# Tuning a nanobody against a WYL domain-containing protein

The starting design is a nanobody set against a WYL domain-containing protein from Enterobacterales. Every structure and binding change here is a computed prediction, not an observation.

Target sequence: MLGSPSKRLEDLSLVQRDRLAYIDFRLYFFGEIGRPDLIERFGVAPAGATRDLALYREIVPHNITFDGSNKIYRIGQAFSPLF

Starting nanobody: QVQLVESGGGLVQAGGSLRLSCAVSGRTSSIFSTGWFRQAPGKEREFVATILWSFGATLYADSVKGRFTISRDTAKNMVFLQMNSLKIEDTALYYCAVLLVPPPGGTVPKSNYDYWGQGTQVTVSS

Predicted structure:
């Protein structure tokens, strides 16, 4: 069914992996990431930032949670770096 | 254990360039990222830039974006900070630092790096 997180990365372009690695780092060091962080860093459209965060969550769902009150993503309780 | 040795600091005129180096040794397989921080006299230490060890993704403080570039040489376990268009406010003691991969299980945000070098002084004159 689903392969390991590393297997999922093999199907992604280097540019996509770079964006996911950024999510990984910001969650670990800052504990949070929002769509503006991706837009500012990579120049992606808001919809592109949404897709990056959704893809990250699909690959490593326990690394990330959404805080609806503050409209920001936060580090998950069982975080394990994807990269 | 990880050891860090910075070099390349010095005196430079405003508008000039300087390249800092950080040699990383010891157990490098446990490194998540290597970064640069700086501390100016009378100020708190602040984040400058970081690079993920295995993949090379980068993050910069707003104050240095477009002027500084962090890079790595994985074969030599070296991290570099190329500083261009230097300003007087860039004057600071610059530290190389390592953030380790967290242990398995529950994790809180780190907010601080695990190992630090001794620092290298950068002084920008007018």

Numbering runs sequentially along each chain, not by an antibody scheme, and replacements are always in the binder.

The nanobody's three binding loops (CDRs) cover a helical patch rich in aromatic residues. CDR1 and CDR2 gather around the target's Phe25, while CDR3 lies across its Tyr28, Phe29 and Pro81. At the edge, the binder's framework Lys65 forms a salt bridge with the target's Glu40.

## 1. A57S/L99Y/L100F

In CDR2, Ala57 grazes the target's helix. In CDR3, Leu99 rests against the target's Tyr28, and Leu100 hydrogen-bonds to that residue through its backbone. True or false: with A57S/L99Y/L100F, predicted binding falls below that of the starting design.

True, and by far. No reliable bound arrangement emerges. Two added rings may crowd the target's Tyr28, though the replacements cannot be judged separately.

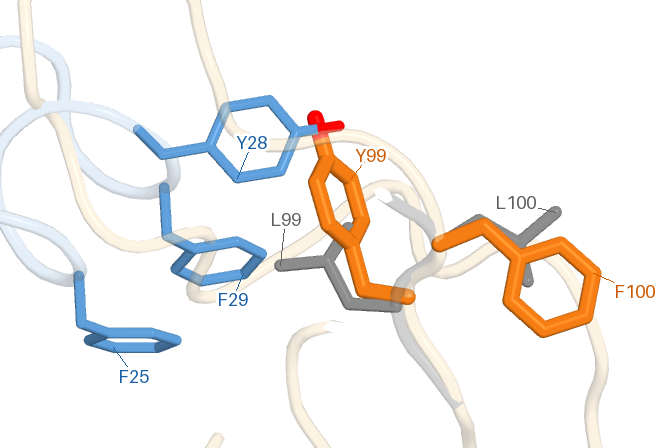
L99Y/L100F laid onto the earlier pose near Phe25, Tyr28 and Phe29, with old side chains gray, new ones orange and target residues blue. Each close-up shows one of several predicted models, with close polar atoms joined by dashes; the description keeps to bonds found in a majority of the models.

## 2. P102K

Pro102 in CDR3 nestles against the target's Tyr28 and Pro81. Is the P102K mutant predicted to bind less well than the starting design?

Yes, much less well, and its placement becomes uncertain. This version of the loop may depend on proline's stiffness or its compact nonpolar ring.

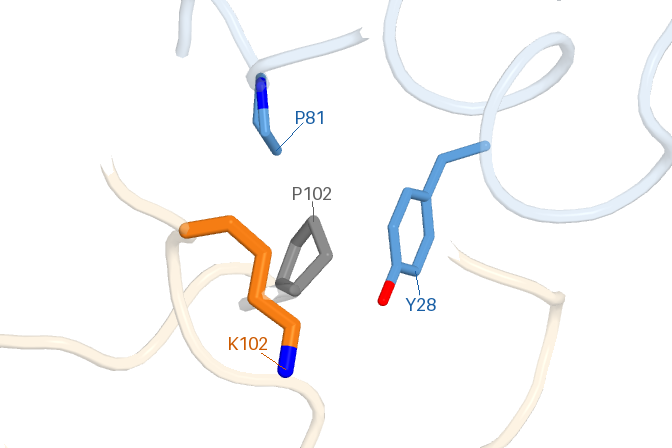
P102K beside the target's Tyr28 and Pro81.

## 3. F32Y/L52A/G56S

Phe32 in CDR1 touches the target's Phe25, Tyr28 and Pro81. In CDR2, Leu52 meets the target's Ala21 and Phe25, while Gly56 has no lasting partner. Does F32Y/L52A/G56S weaken the predicted interaction?

No, it tightens, making this the best design so far. Tyr32 keeps the ring contacts and adds a hydrogen bond to the target's Asp24. Ala52 still touches the target's Phe25, and Ser56 stays free. The binder shifts, bringing its Phe47 against the target's Phe29 and Phe30. A smaller residue at 52 may permit that settling, but no replacement can take sole credit.

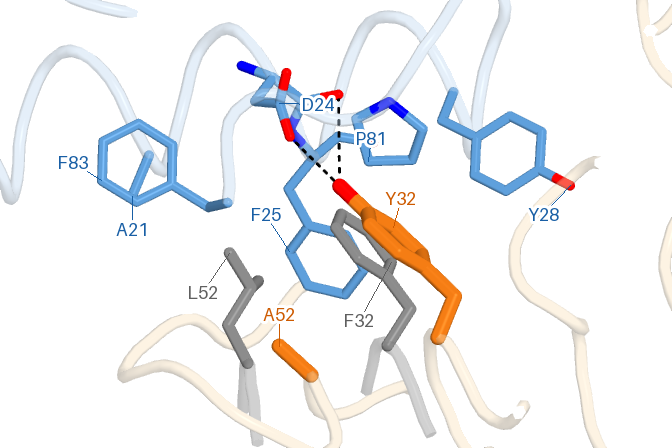
F32Y/L52A among the target's Ala21, Asp24, Phe25, Tyr28 and Pro81.

## 4. F55D/L99W/P102G

Phe55 in CDR2 covers the target's Ala21, Phe25 and Phe83. Leu99 touches the target's Tyr28 and Phe29, and Pro102 its Tyr28 and Pro81. True or false: F55D/L99W/P102G is expected to bind less well than the best design so far.

True, by a wide margin, with no dependable pose. Charge on a greasy patch, bulk at 99 and a floppier loop are all plausible causes.

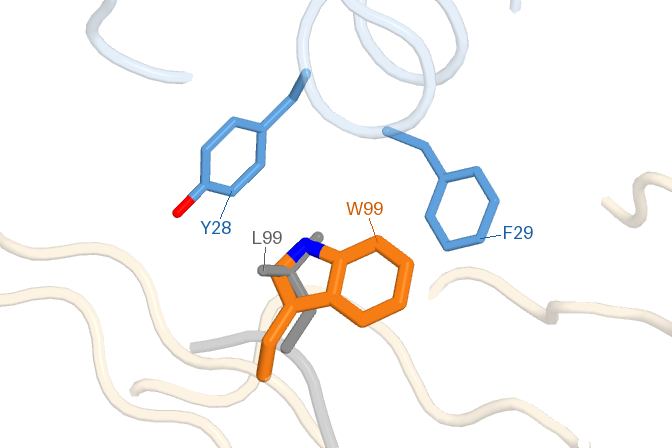
L99W laid onto the earlier pose by the target's Tyr28 and Phe29.

## 5. T34P/V108Q/P109R

Thr34 in CDR1 makes no steady contact. In CDR3, Val108 leans on the target's Ile75, and Pro109 brushes its Tyr28. Is this mutant predicted to bind less well than the best design so far?

Yes, less well. Gln108 and Arg109 only skim the target, and Pro34 stays clear of it. Proline lacks a backbone NH, so it could disturb the nanobody's own fold.

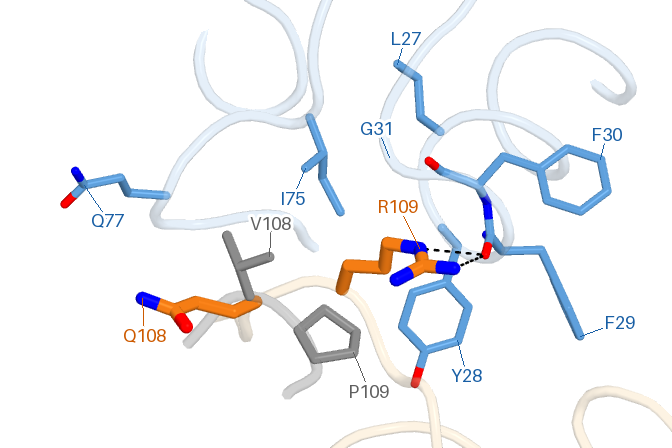
V108Q/P109R near the target's Tyr28, Ile75 and Gln77.

## 6. A52I/F55R/N112D

Ala52 touches the target's Phe25, Phe55 spans its Ala21, Phe25 and Phe83, and Asn112 in CDR3 has no regular partner. Does A52I/F55R/N112D weaken the modelled interaction?

Yes, greatly. Ile52 reaches the target's Ala21 as well, but Arg55 keeps only its Phe83, and Asp112 just grazes its Phe29. The binder shifts and its Phe47 disengages. Bulk at 52 and charge at 55 may both spoil the nonpolar fit.

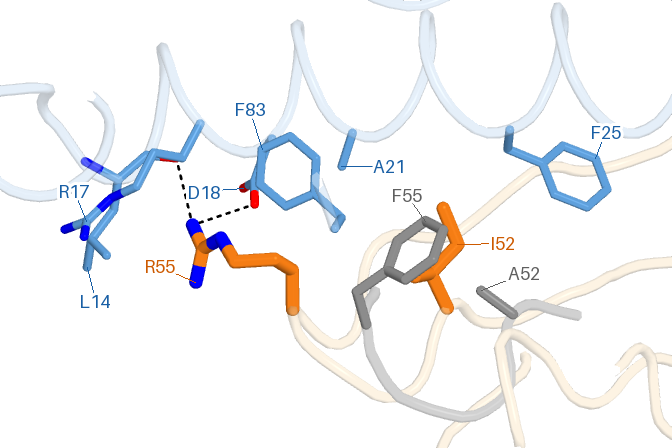
F55R/A52I near the target's Ala21, Phe25 and Phe83.

## 7. V101Y

Val101 in CDR3 hardly reaches the target's Tyr28 and Pro81. True or false: V101Y leaves predicted binding weaker than in the best design so far.

False; it is stronger, and the mutant is carried forward. Tyr101 lies against the target's Pro81 and Phe83 and hydrogen-bonds to the latter's backbone. The longer side chain probably bridges a gap that valine cannot. The gain comes even though the binder's Tyr32 and Leu100 lose their hydrogen bonds to the target.

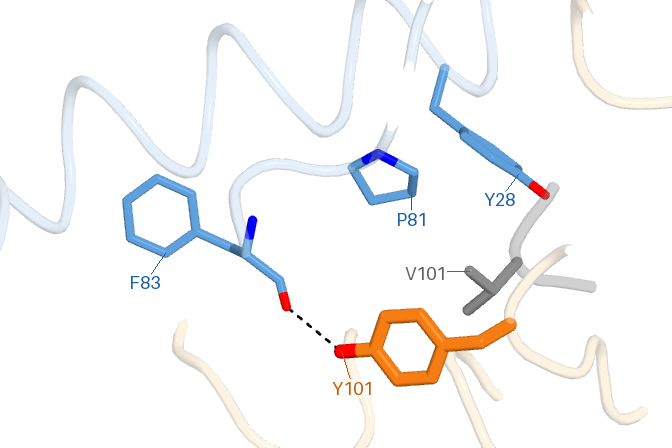
V101Y with the target's Tyr28, Pro81 and Phe83.

## 8. S33W/I51Y/A57T

Ser33 in CDR1 sits against the target's Phe25 and Phe29. Ala57 also meets that Phe25, and Ile51 brushes it. Is this mutant expected to bind less well than the best design so far?

Yes, far less well, and no convincing complex forms. All three side chains grow around the same target ring, where there is probably little spare room.

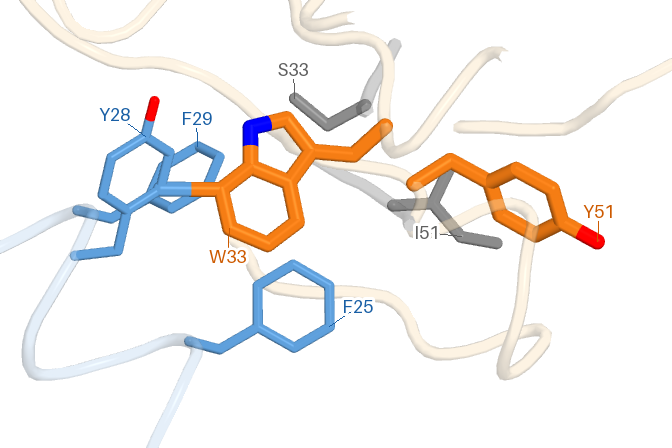
S33W/I51Y near the target's Phe25, Tyr28 and Phe29.

## 9. V108Q/P109R/K110P

Val108 and Pro109 both contact the target's Ile75, while Lys110 is unengaged. Does V108Q/P109R/K110P weaken the predicted interaction?

No, it is essentially unaffected, and the best design so far stays. Gln108 meets the target's Tyr28 and Phe29, with a backbone hydrogen bond to the former, while Arg109 and Pro110 sit free. New CDR3 contacts appear to offset lost ones. This casts suspicion on T34P in mutant 5, although the backgrounds differ.

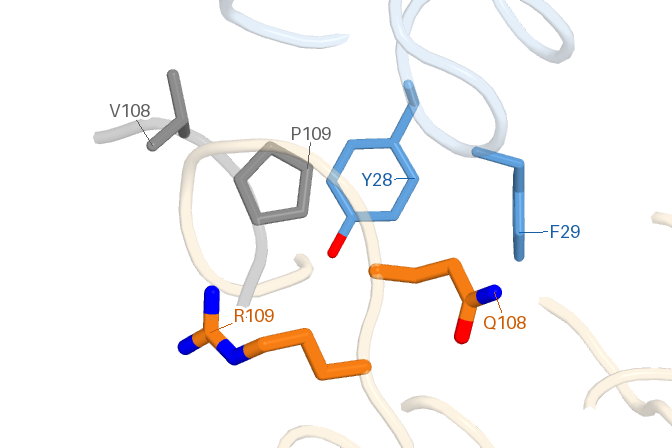
V108Q/P109R by the target's Tyr28 and Phe29, with the old binder laid onto the new pose.

## 10. A52V/L100K/P102E

Ala52 touches the target's Phe25 and Pro102 its Pro81, while Leu100 now has no steady contact. True or false: A52V/L100K/P102E is predicted to bind less well than the best design so far.

True, much less well. Lys100 and Glu102 each make a backbone hydrogen bond to the target's Tyr28, but the binder shifts. Val52 moves to the target's Phe83, and the binder's Ser33 leaves the target's Phe25 and Phe29. The new bonds apparently cannot repay that disruption.

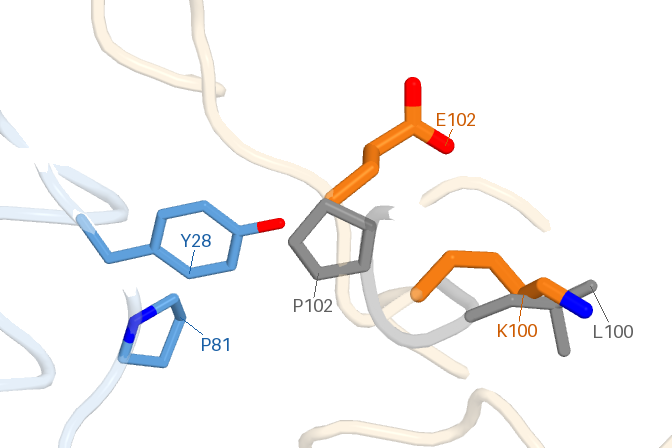
P102E/L100K beside the target's Tyr28 and Pro81.

## 11. V108S

Val108 rests on the target's Ile75. Is the V108S mutant predicted to bind less well than the best design so far?

No, about as well, and it is not kept. Ser108 only brushes the target's Tyr28, and the binder's Leu99 slips off that ring. Valine's contact seems to contribute little in this design.

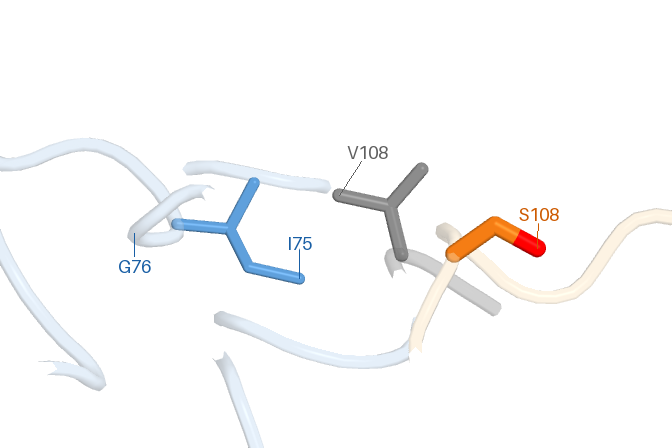
V108S near the target's Ile75 and Gly76.

## 12. S56T/Y101H/P102R

Ser56 skims the target's Asp18 and Ala21. Tyr101 holds the target's Pro81 and Phe83, and Pro102 shares that Pro81. Does S56T/Y101H/P102R weaken the computed interaction?

No, it tightens, and this becomes the best design so far. Thr56 settles against the target's Asp18, yet His101 has no steady partner and Arg102 merely grazes the target's Tyr28. Elsewhere in CDR3, Pro104 meets the target's Ser80, Gly105 forms a backbone hydrogen bond with its Phe79, and Val108 reaches its Phe29. A reseated loop may explain why Pro102 is dispensable here, unlike in mutant 2.

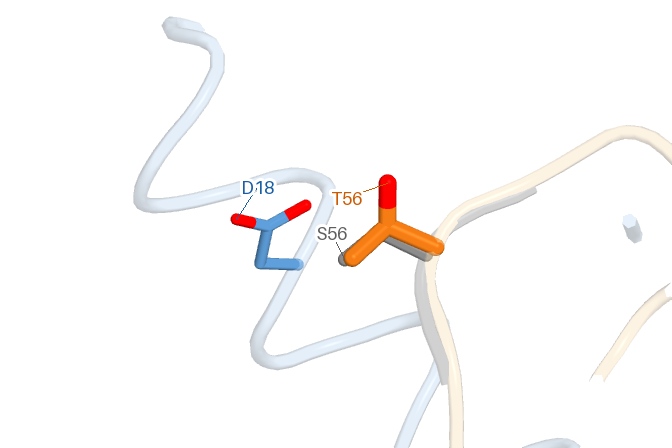
S56T beside the target's Asp18.

## 13. A52M/T58F/G105V

Ala52 touches the target's Phe25, Thr58 brushes its Tyr22 and Phe25, and Gly105 bonds to its Phe79 backbone. True or false: A52M/T58F/G105V lowers predicted binding relative to the best design so far.

True, sharply. Met52 extends to the target's Phe83 and Phe58 engages its Arg41, but Val105 loses the backbone bond. The binder's Phe55 also leaves the target's Ala21 and Phe25. Methionine may displace it, and valine may resist a turn that glycine allows.

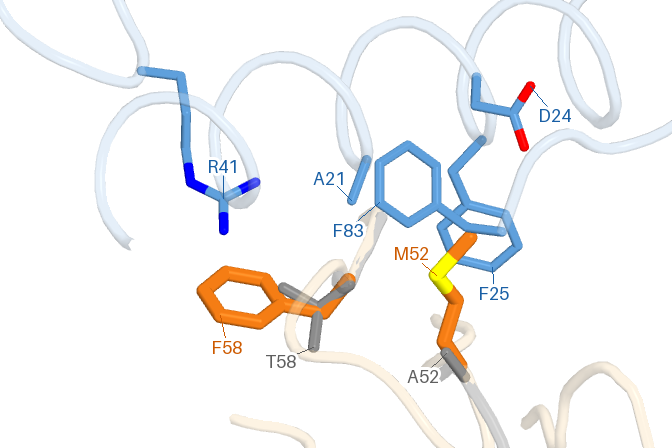
A52M/T58F among the target's Ala21, Phe25, Arg41 and Phe83.

## 14. Y32H/T50S/L59V

Tyr32 contacts the target's Phe25, Tyr28, Phe29 and Pro81. In CDR2, Thr50 meets the target's Phe25 and Phe29, and Leu59 spans its helix from Tyr22 to Phe30. Is this mutant expected to bind less well than the best design so far?

Yes, far less well. His32 keeps its neighbours and adds a hydrogen bond to the target's Phe83 backbone. However, Ser50 loses the target's Phe25, Val59 loses its Tyr22, and the binder's Phe55 partly lifts away. Trimming these side chains probably loosens the hydrophobic core.

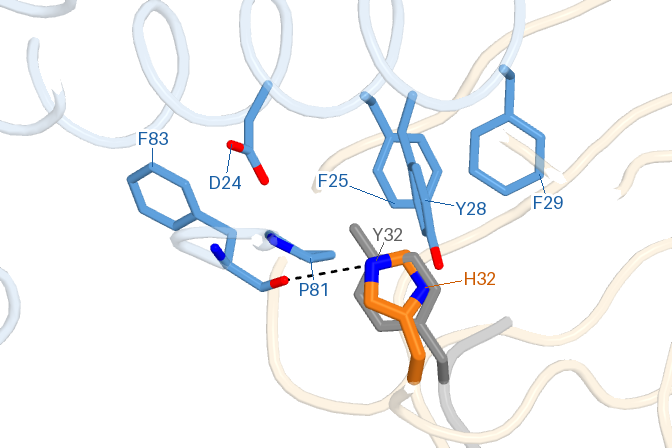
Y32H amid the target's Phe25, Tyr28, Phe29, Pro81 and Phe83.

## 15. G105D/V108T/P109H

Gly105 bonds to the target's Phe79 backbone, Val108 touches its Phe29 and Ile75, and Pro109 lies against its Tyr28 and Phe29. Does G105D/V108T/P109H weaken the predicted interaction?

Yes, severely. Asp105 and His109 hold no steady contact, and Thr108 only skims the target's Phe29 and Phe30. Since earlier designs tolerate changes at 108 and 109, losing glycine is a suspect, though the reseated loop may need all three residues.

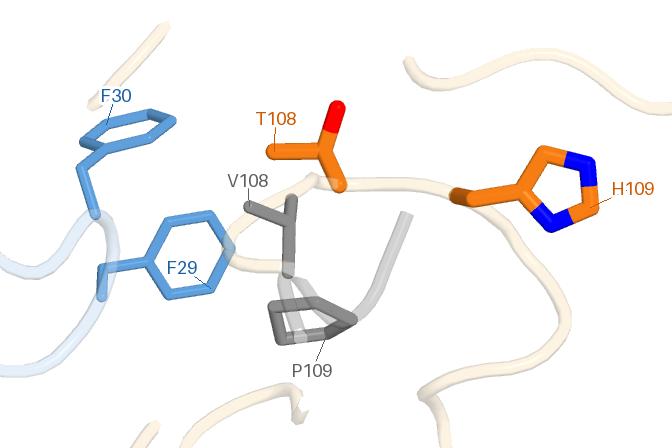
V108T/P109H near the target's Phe29 and Phe30, with the old binder laid onto the new pose.

## 16. Y32S/F55P/R102Y

Tyr32 and Phe55 both meet the target's Phe25 and its surroundings, while Arg102 grazes its Tyr28. True or false: Y32S/F55P/R102Y is predicted to bind less well than the best design so far.

True, by a large margin, and no trustworthy pose remains. Removing two central aromatic rings is the likeliest cause.

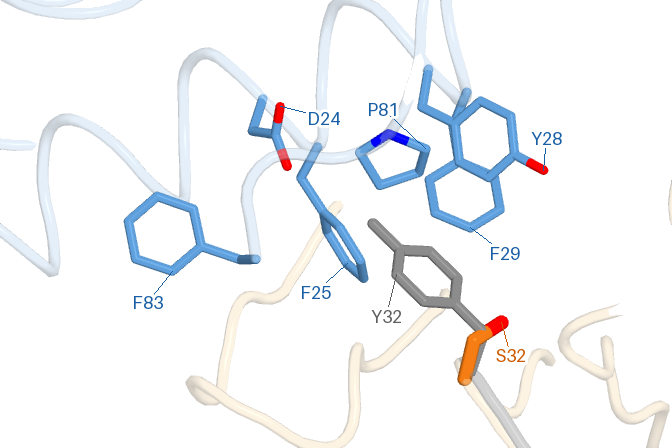
Y32S laid onto the earlier pose near the target's Phe25, Tyr28, Phe29 and Pro81.

## What the predictions favor

The overall best is mutant 12, which differs from the start by F32Y/L52A/G56T/V101H/P102R. It is predicted to bind far better, with a confidently modelled interface.

Final nanobody: QVQLVESGGGLVQAGGSLRLSCAVSGRTSSIYSTGWFRQAPGKEREFVATIAWSFTATLYADSVKGRFTISRDTAKNMVFLQMNSLKIEDTALYYCAVLLHRPPGGTVPKSNYDYWGQGTQVTVSS

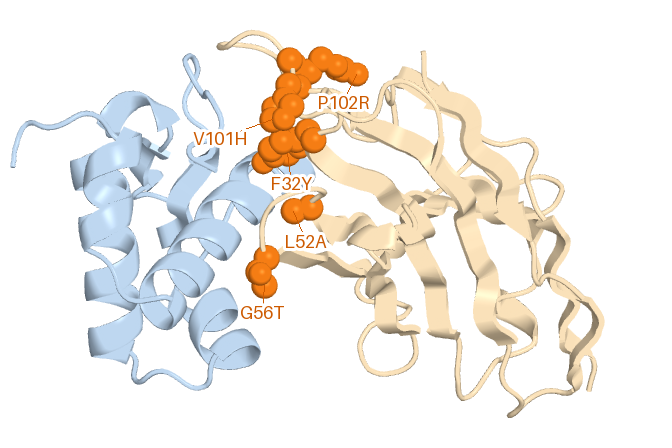
The final complex, with the target pale blue, the binder pale orange and side chains that differ from the start as orange spheres.

The predictions favor close nonpolar coverage of the target's Phe25, Tyr28 and Phe29. On the binder, that means aromatic rings at 32 and 55, leucines at 59 and 99, threonine at 50, and small residues at 33, 52 and 57. Most of these preferences come from combined replacements, so they remain inferences.

CDR3 can engage the target's Phe79 to Phe83 stretch in more than one way: through a tyrosine at 101, or through Pro104 and the backbone of Gly105. What suits positions 101, 102, 108 and 109 appears to depend on the rest of the loop.

The predictions argue against crowding the target's Phe25, putting charge or proline at binder position 55, enlarging Leu99 or replacing Gly105 once it is engaged. Extra hydrogen bonds do not appear to rescue a design whose aromatic core has been disturbed.